Substitutions in a nanobody directed at a DUF2188 domain-containing protein

The target is a DUF2188 domain-containing protein: MGKNQWVSPRNGKWAVHGEGNSRDTKLFDTRAEAEDFARTIAKNQKSERIVQKRNGQIASKDSYGNDPCPPKDTEH

Starting nanobody (both chains are numbered sequentially): QVQLVEYGGGSVQAGGYLRLSCVASGSTSRINMMGWYRQAPGKERELVASIFDGVHIYYADSVKGRFTISRDNAKNTVYLQMNSLKPEDTAVYYCAAIARSRDYEQYWGQGTQVTVSS

Predicted starting complex, target first:
Amino acid sequence: MGKNQWVSPRNGKWAVHGEGNSRDTKLFDTRAEAEDFARTIAKNQKSERIVQKRNGQIASKDSYGNDPCPPKDTEH
Amino acid sequence: QVQLVEYGGGSVQAGGYLRLSCVASGSTSRINMMGWYRQAPGKERELVASIFDGVHIYYADSVKGRFTISRDNAKNTVYLQMNSLKPEDTAVYYCAAIARSRDYEQYWGQGTQVTVSS
């Protein structure tokens, strides 16, 4: 189970960063790009993706961890 | 649940200073972000300053150079030093946090009034 992934605003850009890390993993021009990148990491690590609005409030939360009845493996 | 309590609001003359503090309590296993928002009459609540994971500090352009945010992680307390206050800074100031209890949630204090007279 890996670190939860955050999508946070950064002075006109958007960062993906692992929870508790002091450095951003990667910066993007748009939130949509950052969200897609963070989703890929969270899926691979079976963790959560938390997305902030430009004003710092929570926009969305998605979990990619195990569930009691996991779906069929169609991708990875 | 997380409870946030603000201290330090009040009335000052333009050019003055105030220091706000906010103490978090309750079921506070992890607080990812603490910060300050403000809301002036007839305006939307805006983010003034924040600290994420103790390392990422944000300031709104309107307060940069005049306000300083700091956090004491041992006490789950955040401070806002407000210098060179202007009438435009008049607002209710809200402490805010993003923290995990059962899930990640946004928490708000009840707010403290800051009034700056010319």

All structures and binding effects are predicted by computation, and none is measured experimentally.

The first variant is D53->N/H56->L, in CDR2. Binder D53 hydrogen-bonds to the backbone of target G20, and binder H56 to target R10. For binding to the target, the pair is predicted to be strongly detrimental. The asparagine only rests against target G20, and the leucine lies against target H17, S22 and R23. The lost hydrogen bonds may matter in this setting, but the two effects cannot be separated.

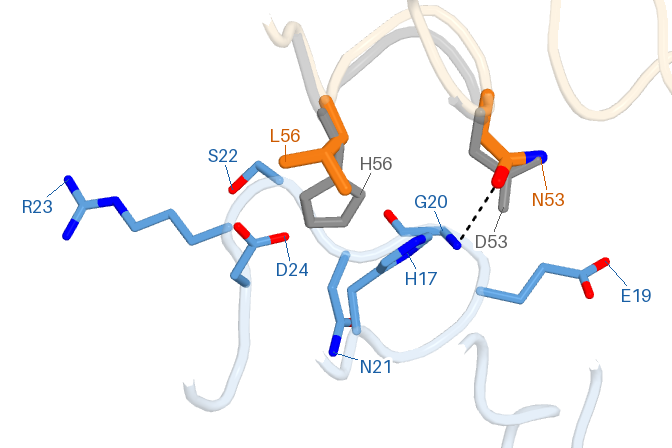
D53->N/H56->L near target H17, G20, S22 and R23, with the old binder overlaid on the new pose, old side chains gray, new ones orange and target residues blue. Only one of the repeated predictions is pictured each time, with dashes for its possible hydrogen bonds; the text follows the consensus of the predictions, so the two can differ.

M33->Q alters a CDR1 methionine that grazes target Q52 and G56. The change greatly decreases predicted affinity. The glutamine makes little contact either, and the binder loses links to target W6, E19 and N55, suggesting that methionine helps position the surrounding residues.

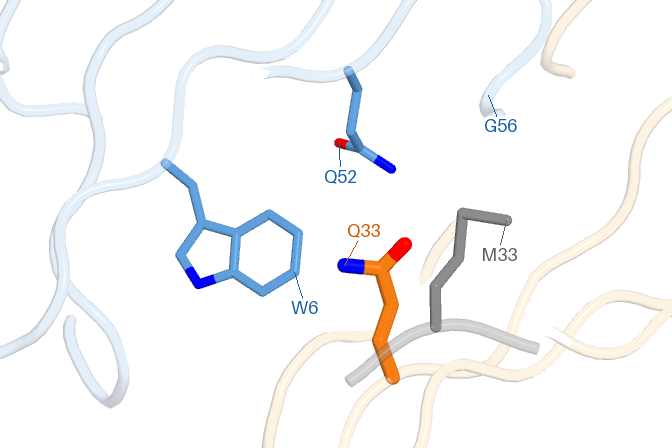
M33->Q beside target W6, Q52 and G56.

Q106->F replaces a CDR3 glutamine lying against target Q57. According to the prediction, it makes the binder better at holding the target, and this variant becomes the working design. The ring covers target G56 and Q57, and binder H56 gains contact with target H17 and S22. A flat ring may suit the exposed backbone at the glycine.

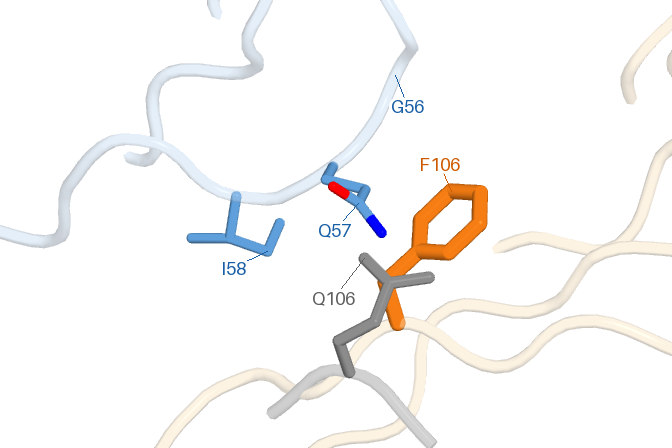
Q106->F beside target G56, Q57 and I58.

H56->G/Y58->N/R100->S/F106->Q spans two loops. Binder H56 contacts target H17 and N21 through D24, while the other three meet target R10, E48 and the G56–Q57 segment, respectively. The combination is predicted to be highly detrimental to binding. The pose shifts, and although the asparagine and serine hydrogen-bond to target N11 and E19, the glycine and glutamine scarcely reach the target. Lost packing probably outweighs the new bonds.

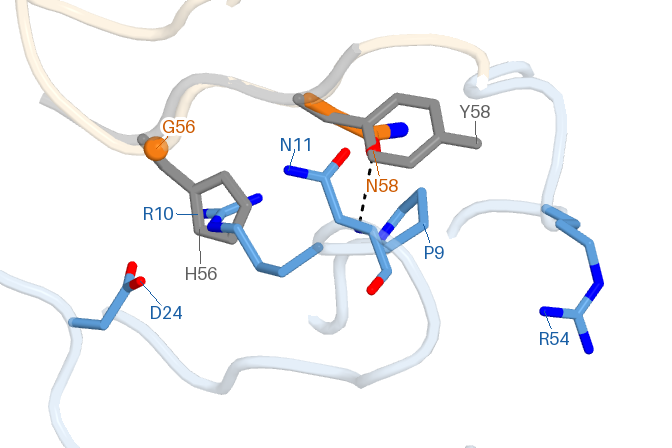
H56->G/Y58->N near target P9, R10, N11 and D24, with the old binder overlaid on the new pose.

F106->I exchanges the ring over target G56 and Q57 for a branched side chain. Computed affinity falls sharply. Isoleucine touches the same two residues, while binder N32 loses contact with target W6. Hydrophobicity alone appears insufficient here, and shape may count.

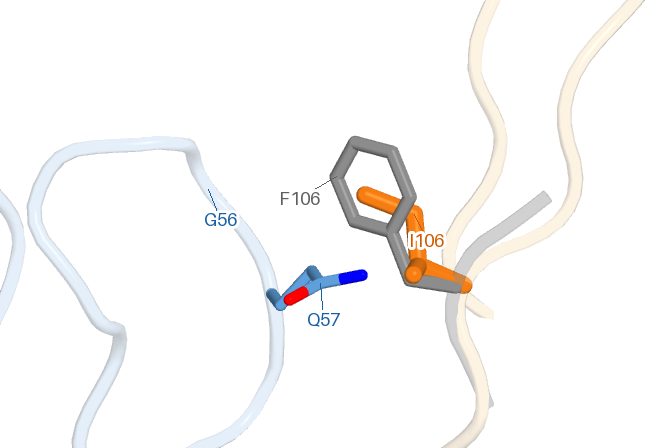
F106->I beside target G56 and Q57.

F52->N/Y104->R changes two binder aromatics that contact target W6. The first also meets target H17, and the second target I50, I58 and K61. In the prediction, the variant holds the target far less well. No reliable pose emerges, so new contacts cannot be assigned, but the loss of both rings around target W6 is a plausible cause.

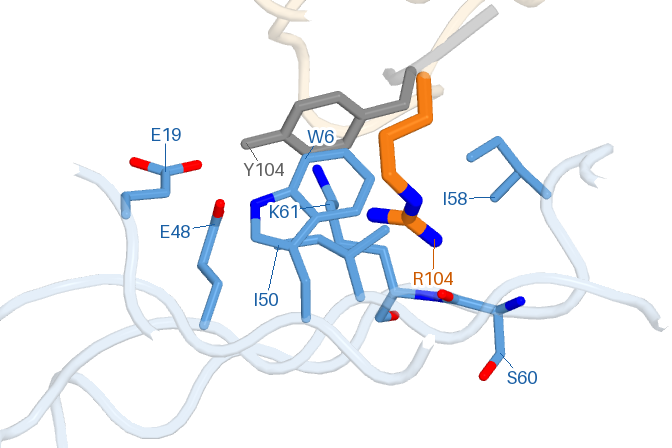
Y104->R near target W6, E19, I50 and K61, with the variant overlaid on the earlier design's pose.

F52->Q alone replaces the ring against target W6 and H17. The substitution is detrimental to predicted binding. The glutamine hydrogen-bonds to target H17 but leaves W6, suggesting that one polar bond does not repay the lost aromatic packing.

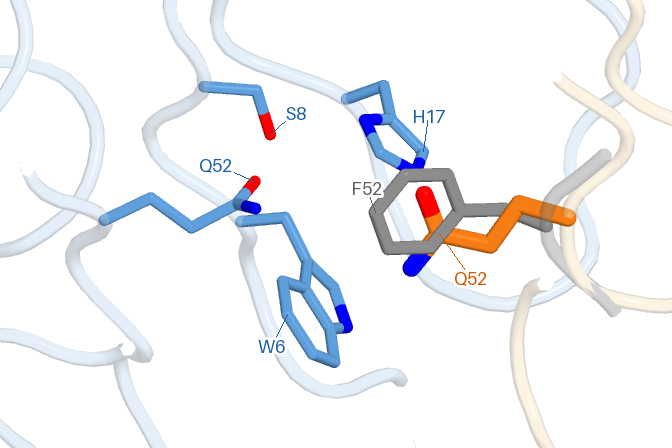
Binder F52->Q beside target W6, S8, H17 and Q52.

F106->Y adds a hydroxyl to the ring covering target G56 and Q57. The change greatly lowers modelled affinity. Tyrosine keeps both contacts and adds a hydrogen bond to the backbone of target N55, so the contacts do not explain the decline.

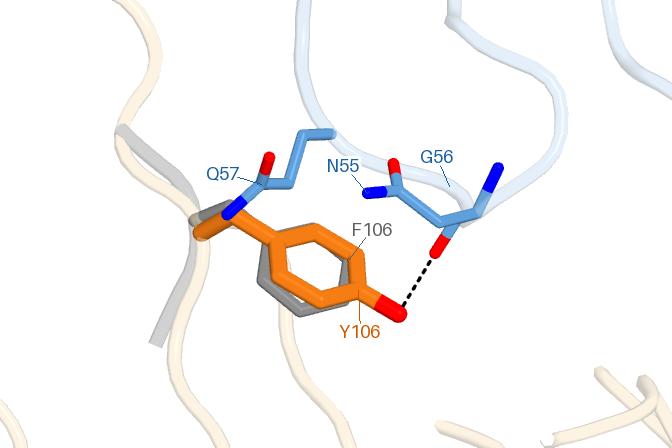
F106->Y beside target N55, G56 and Q57.

D53->K/H56->I/Y58->D/R100->Y affects binder residues that, respectively, hydrogen-bond to target G20, hydrogen-bond to target D24, lie against target R10 and form a salt bridge with target E48. The variant is predicted to be much worse at holding the target. The isoleucine and aspartate retain their predecessors' packing, but the lysine and tyrosine find no stable partner. Losing those hydrogen bonds and the salt bridge together may be responsible.

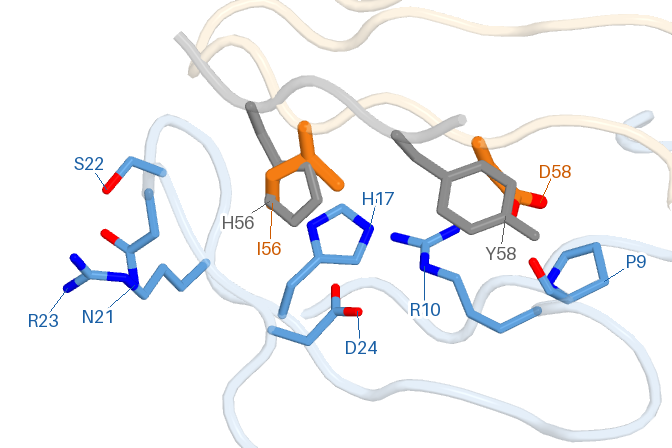
H56->I/Y58->D near target R10, H17 and N21 through D24.

R100->K keeps the positive charge of a CDR3 residue that pairs with target E48 and sits near target K61. For binding, it is predicted to be detrimental. Lysine preserves the salt bridge, so the contacts offer no clear cause, although arginine's broader charged group may fit better.

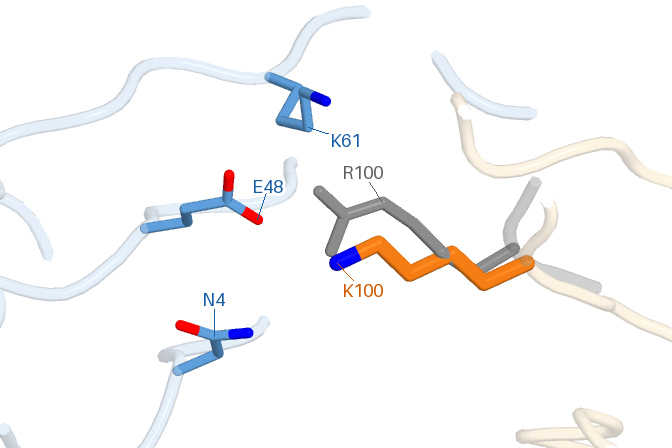
R100->K beside target N4, E48 and K61.

In F52->V/V55->Y/Y58->D/R102->L, the outgoing phenylalanine touches target W6 and H17, and the other three meet target G20, R10 and the K61 backbone, respectively. The changes markedly decrease expected affinity. The new valine reaches only target W6 and the new tyrosine meets target S22, while the aspartate and leucine make little or no contact. Thinner packing and loss of the salt bridge to target E48 may both contribute.

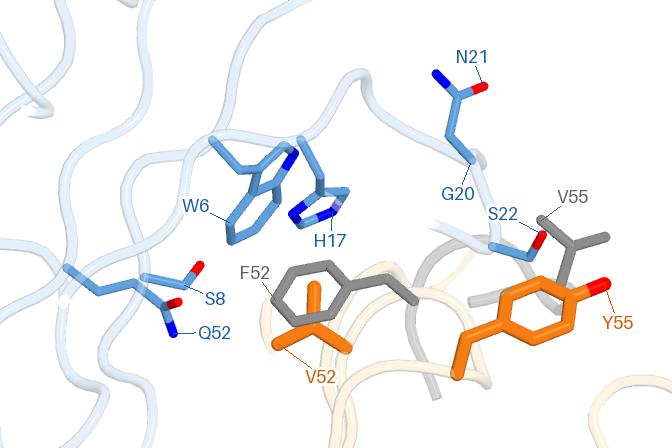
F52->V/V55->Y near target W6, H17, G20 and S22.

The next variant is N32->L/H56->L/I57->T/Y58->N. Binder N32 touches target W6, binder H56 contacts target H17 and N21 through D24, binder I57 has no stable partner, and binder Y58 meets target R10. According to the prediction, the set improves the binder's hold, and it joins the working design. Binder L32 spans target W6 and E19, and binder L56 lies against target H17, S22 and R23. The threonine stays free, the asparagine keeps target R10, and binder Y59 gains a backbone hydrogen bond to target N11. The added contacts may offset the lost bonds to target D24, though no single substitution can be credited.

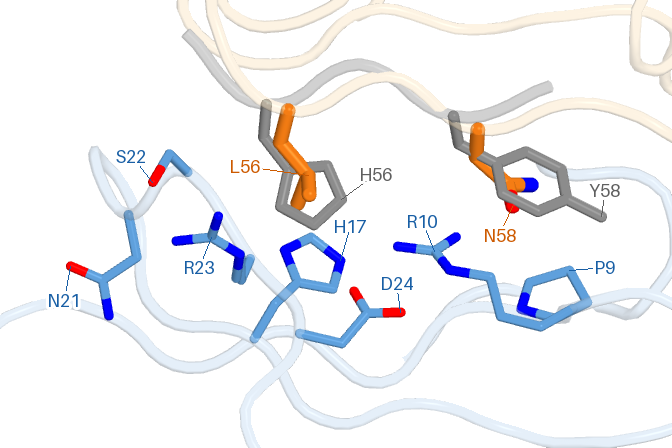
H56->L/Y58->N near target R10, H17, S22 and R23.

Y104->R replaces a tyrosine that hydrogen-bonds to target N4 and E19 and nestles among target W6, I50, I58 and K61. It is strongly detrimental to computed binding. Arginine keeps much of the packing and forms salt bridges with target E19 and E48, but this largely nonpolar patch probably accommodates a ring more readily than a charge.

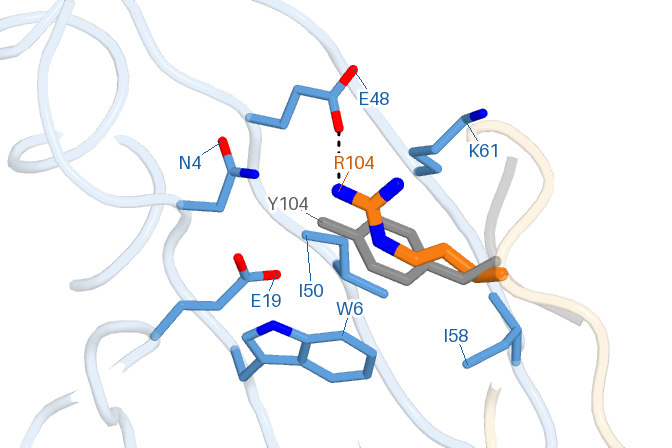
Y104->R among target W6, E19, E48, I50 and I58.

D53->N/S101->L alters the aspartate bonded to the backbone of target G20 and a CDR3 serine with no lasting target contact. The pair increases predicted affinity and is carried forward. Asparagine hydrogen-bonds to the backbones of target G20 and N21, while leucine finds no stable partner. An amide's ability to both donate and accept hydrogen bonds may help, although an indirect effect of the leucine is possible. The working design now includes both substitutions of the first variant, so their effect appears to depend on context.

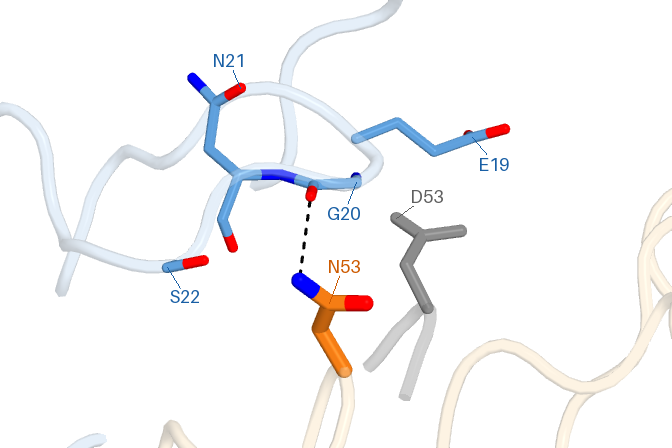
D53->N beside target E19, G20, N21 and S22.

L56->G/D103->Y changes the leucine against target H17, S22 and R23 and the aspartate paired with target K61. The modelled binder becomes worse at holding the target. Glycine only brushes target R10 and tyrosine makes no lasting contact, so the lost packing and salt bridge are likely contributors.

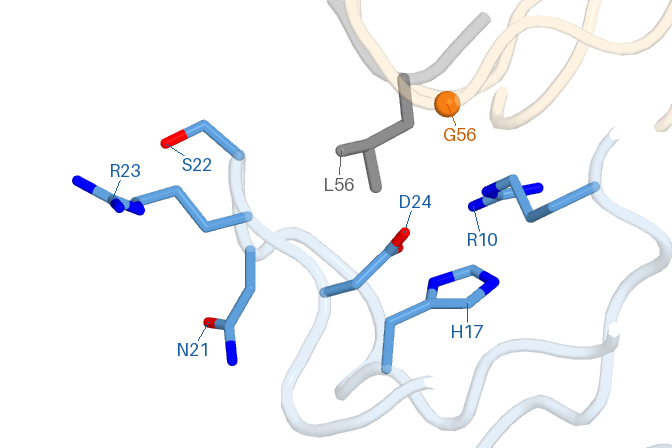
L56->G near target R10, H17, S22 and R23.

D103->F/F106->I replaces that same aspartate and the ring resting on target Q57. The pair is predicted to be very detrimental to binding. Isoleucine touches target G56 and Q57, but the new phenylalanine has no stable partner. The decline may reflect both the missing salt bridge to target K61 and the isoleucine, which also fares poorly alone.

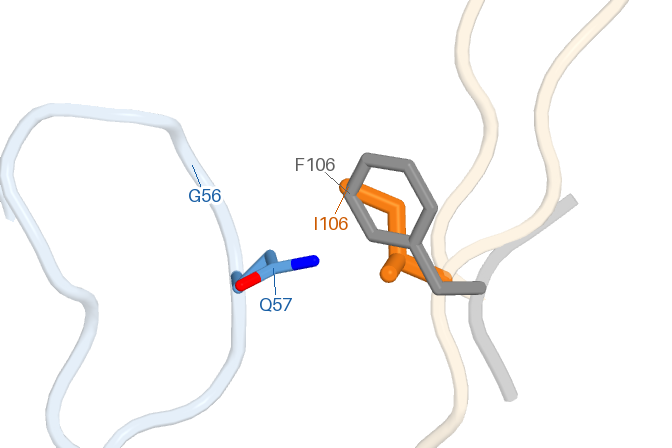
F106->I near target G56 and Q57.

F52->L/N53->S alters the ring against target W6, H17 and Q52 and the amide bonded to target G20 and N21. The changes greatly reduce predicted affinity. Leucine only skims target H17, and serine target E19 and G20, suggesting that the smaller side chains fail to fill this site.

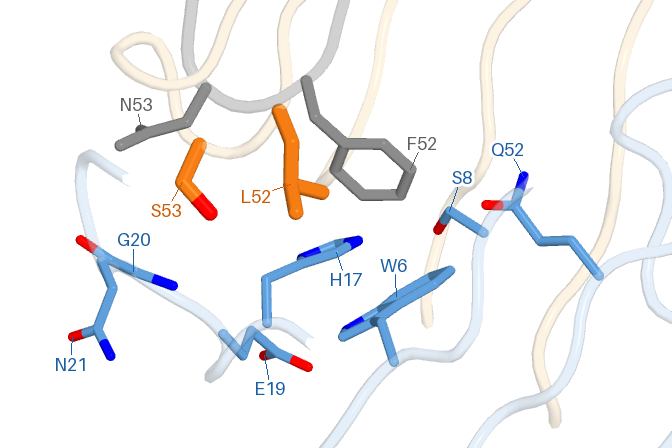
F52->L/N53->S near target W6, H17, G20 and N21.

The best design overall carries N32->L/D53->N/H56->L/I57->T/Y58->N/S101->L/Q106->F. Its interface is modelled with confidence, and it is predicted to bind far better than the starting nanobody.

Final sequence: QVQLVEYGGGSVQAGGYLRLSCVASGSTSRILMMGWYRQAPGKERELVASIFNGVLTNYADSVKGRFTISRDNAKNTVYLQMNSLKPEDTAVYYCAAIARLRDYEFYWGQGTQVTVSS

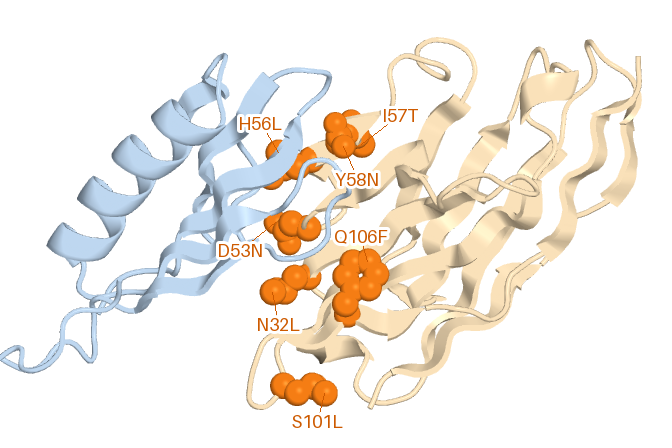
The whole final complex, with the target pale blue, the binder pale orange and side chains that differ from the start as orange spheres.

The predictions favor a binder that surrounds target W6 with aromatic and nonpolar side chains: phenylalanine at binder position 52 and tyrosine at 104, accompanied by L32 and I98. At position 106, over target Q57, they prefer phenylalanine to glutamine, isoleucine or tyrosine. In CDR2, the favored combination places asparagines at 53 and 58 to bond with target loop backbones, and leucine at 56 against target H17, S22 and R23, although these appear only in multiple substitutions. It also retains binder D103 opposite target K61, and binder R100, which pairs with target E19 in the final model and E48 earlier. The predictions argue against replacing the three aromatic rings, even for an added hydrogen bond or salt bridge. They also disfavor glutamine at binder position 33, lysine at 100, and combinations that strip the side chain from 56 or the charge from 103.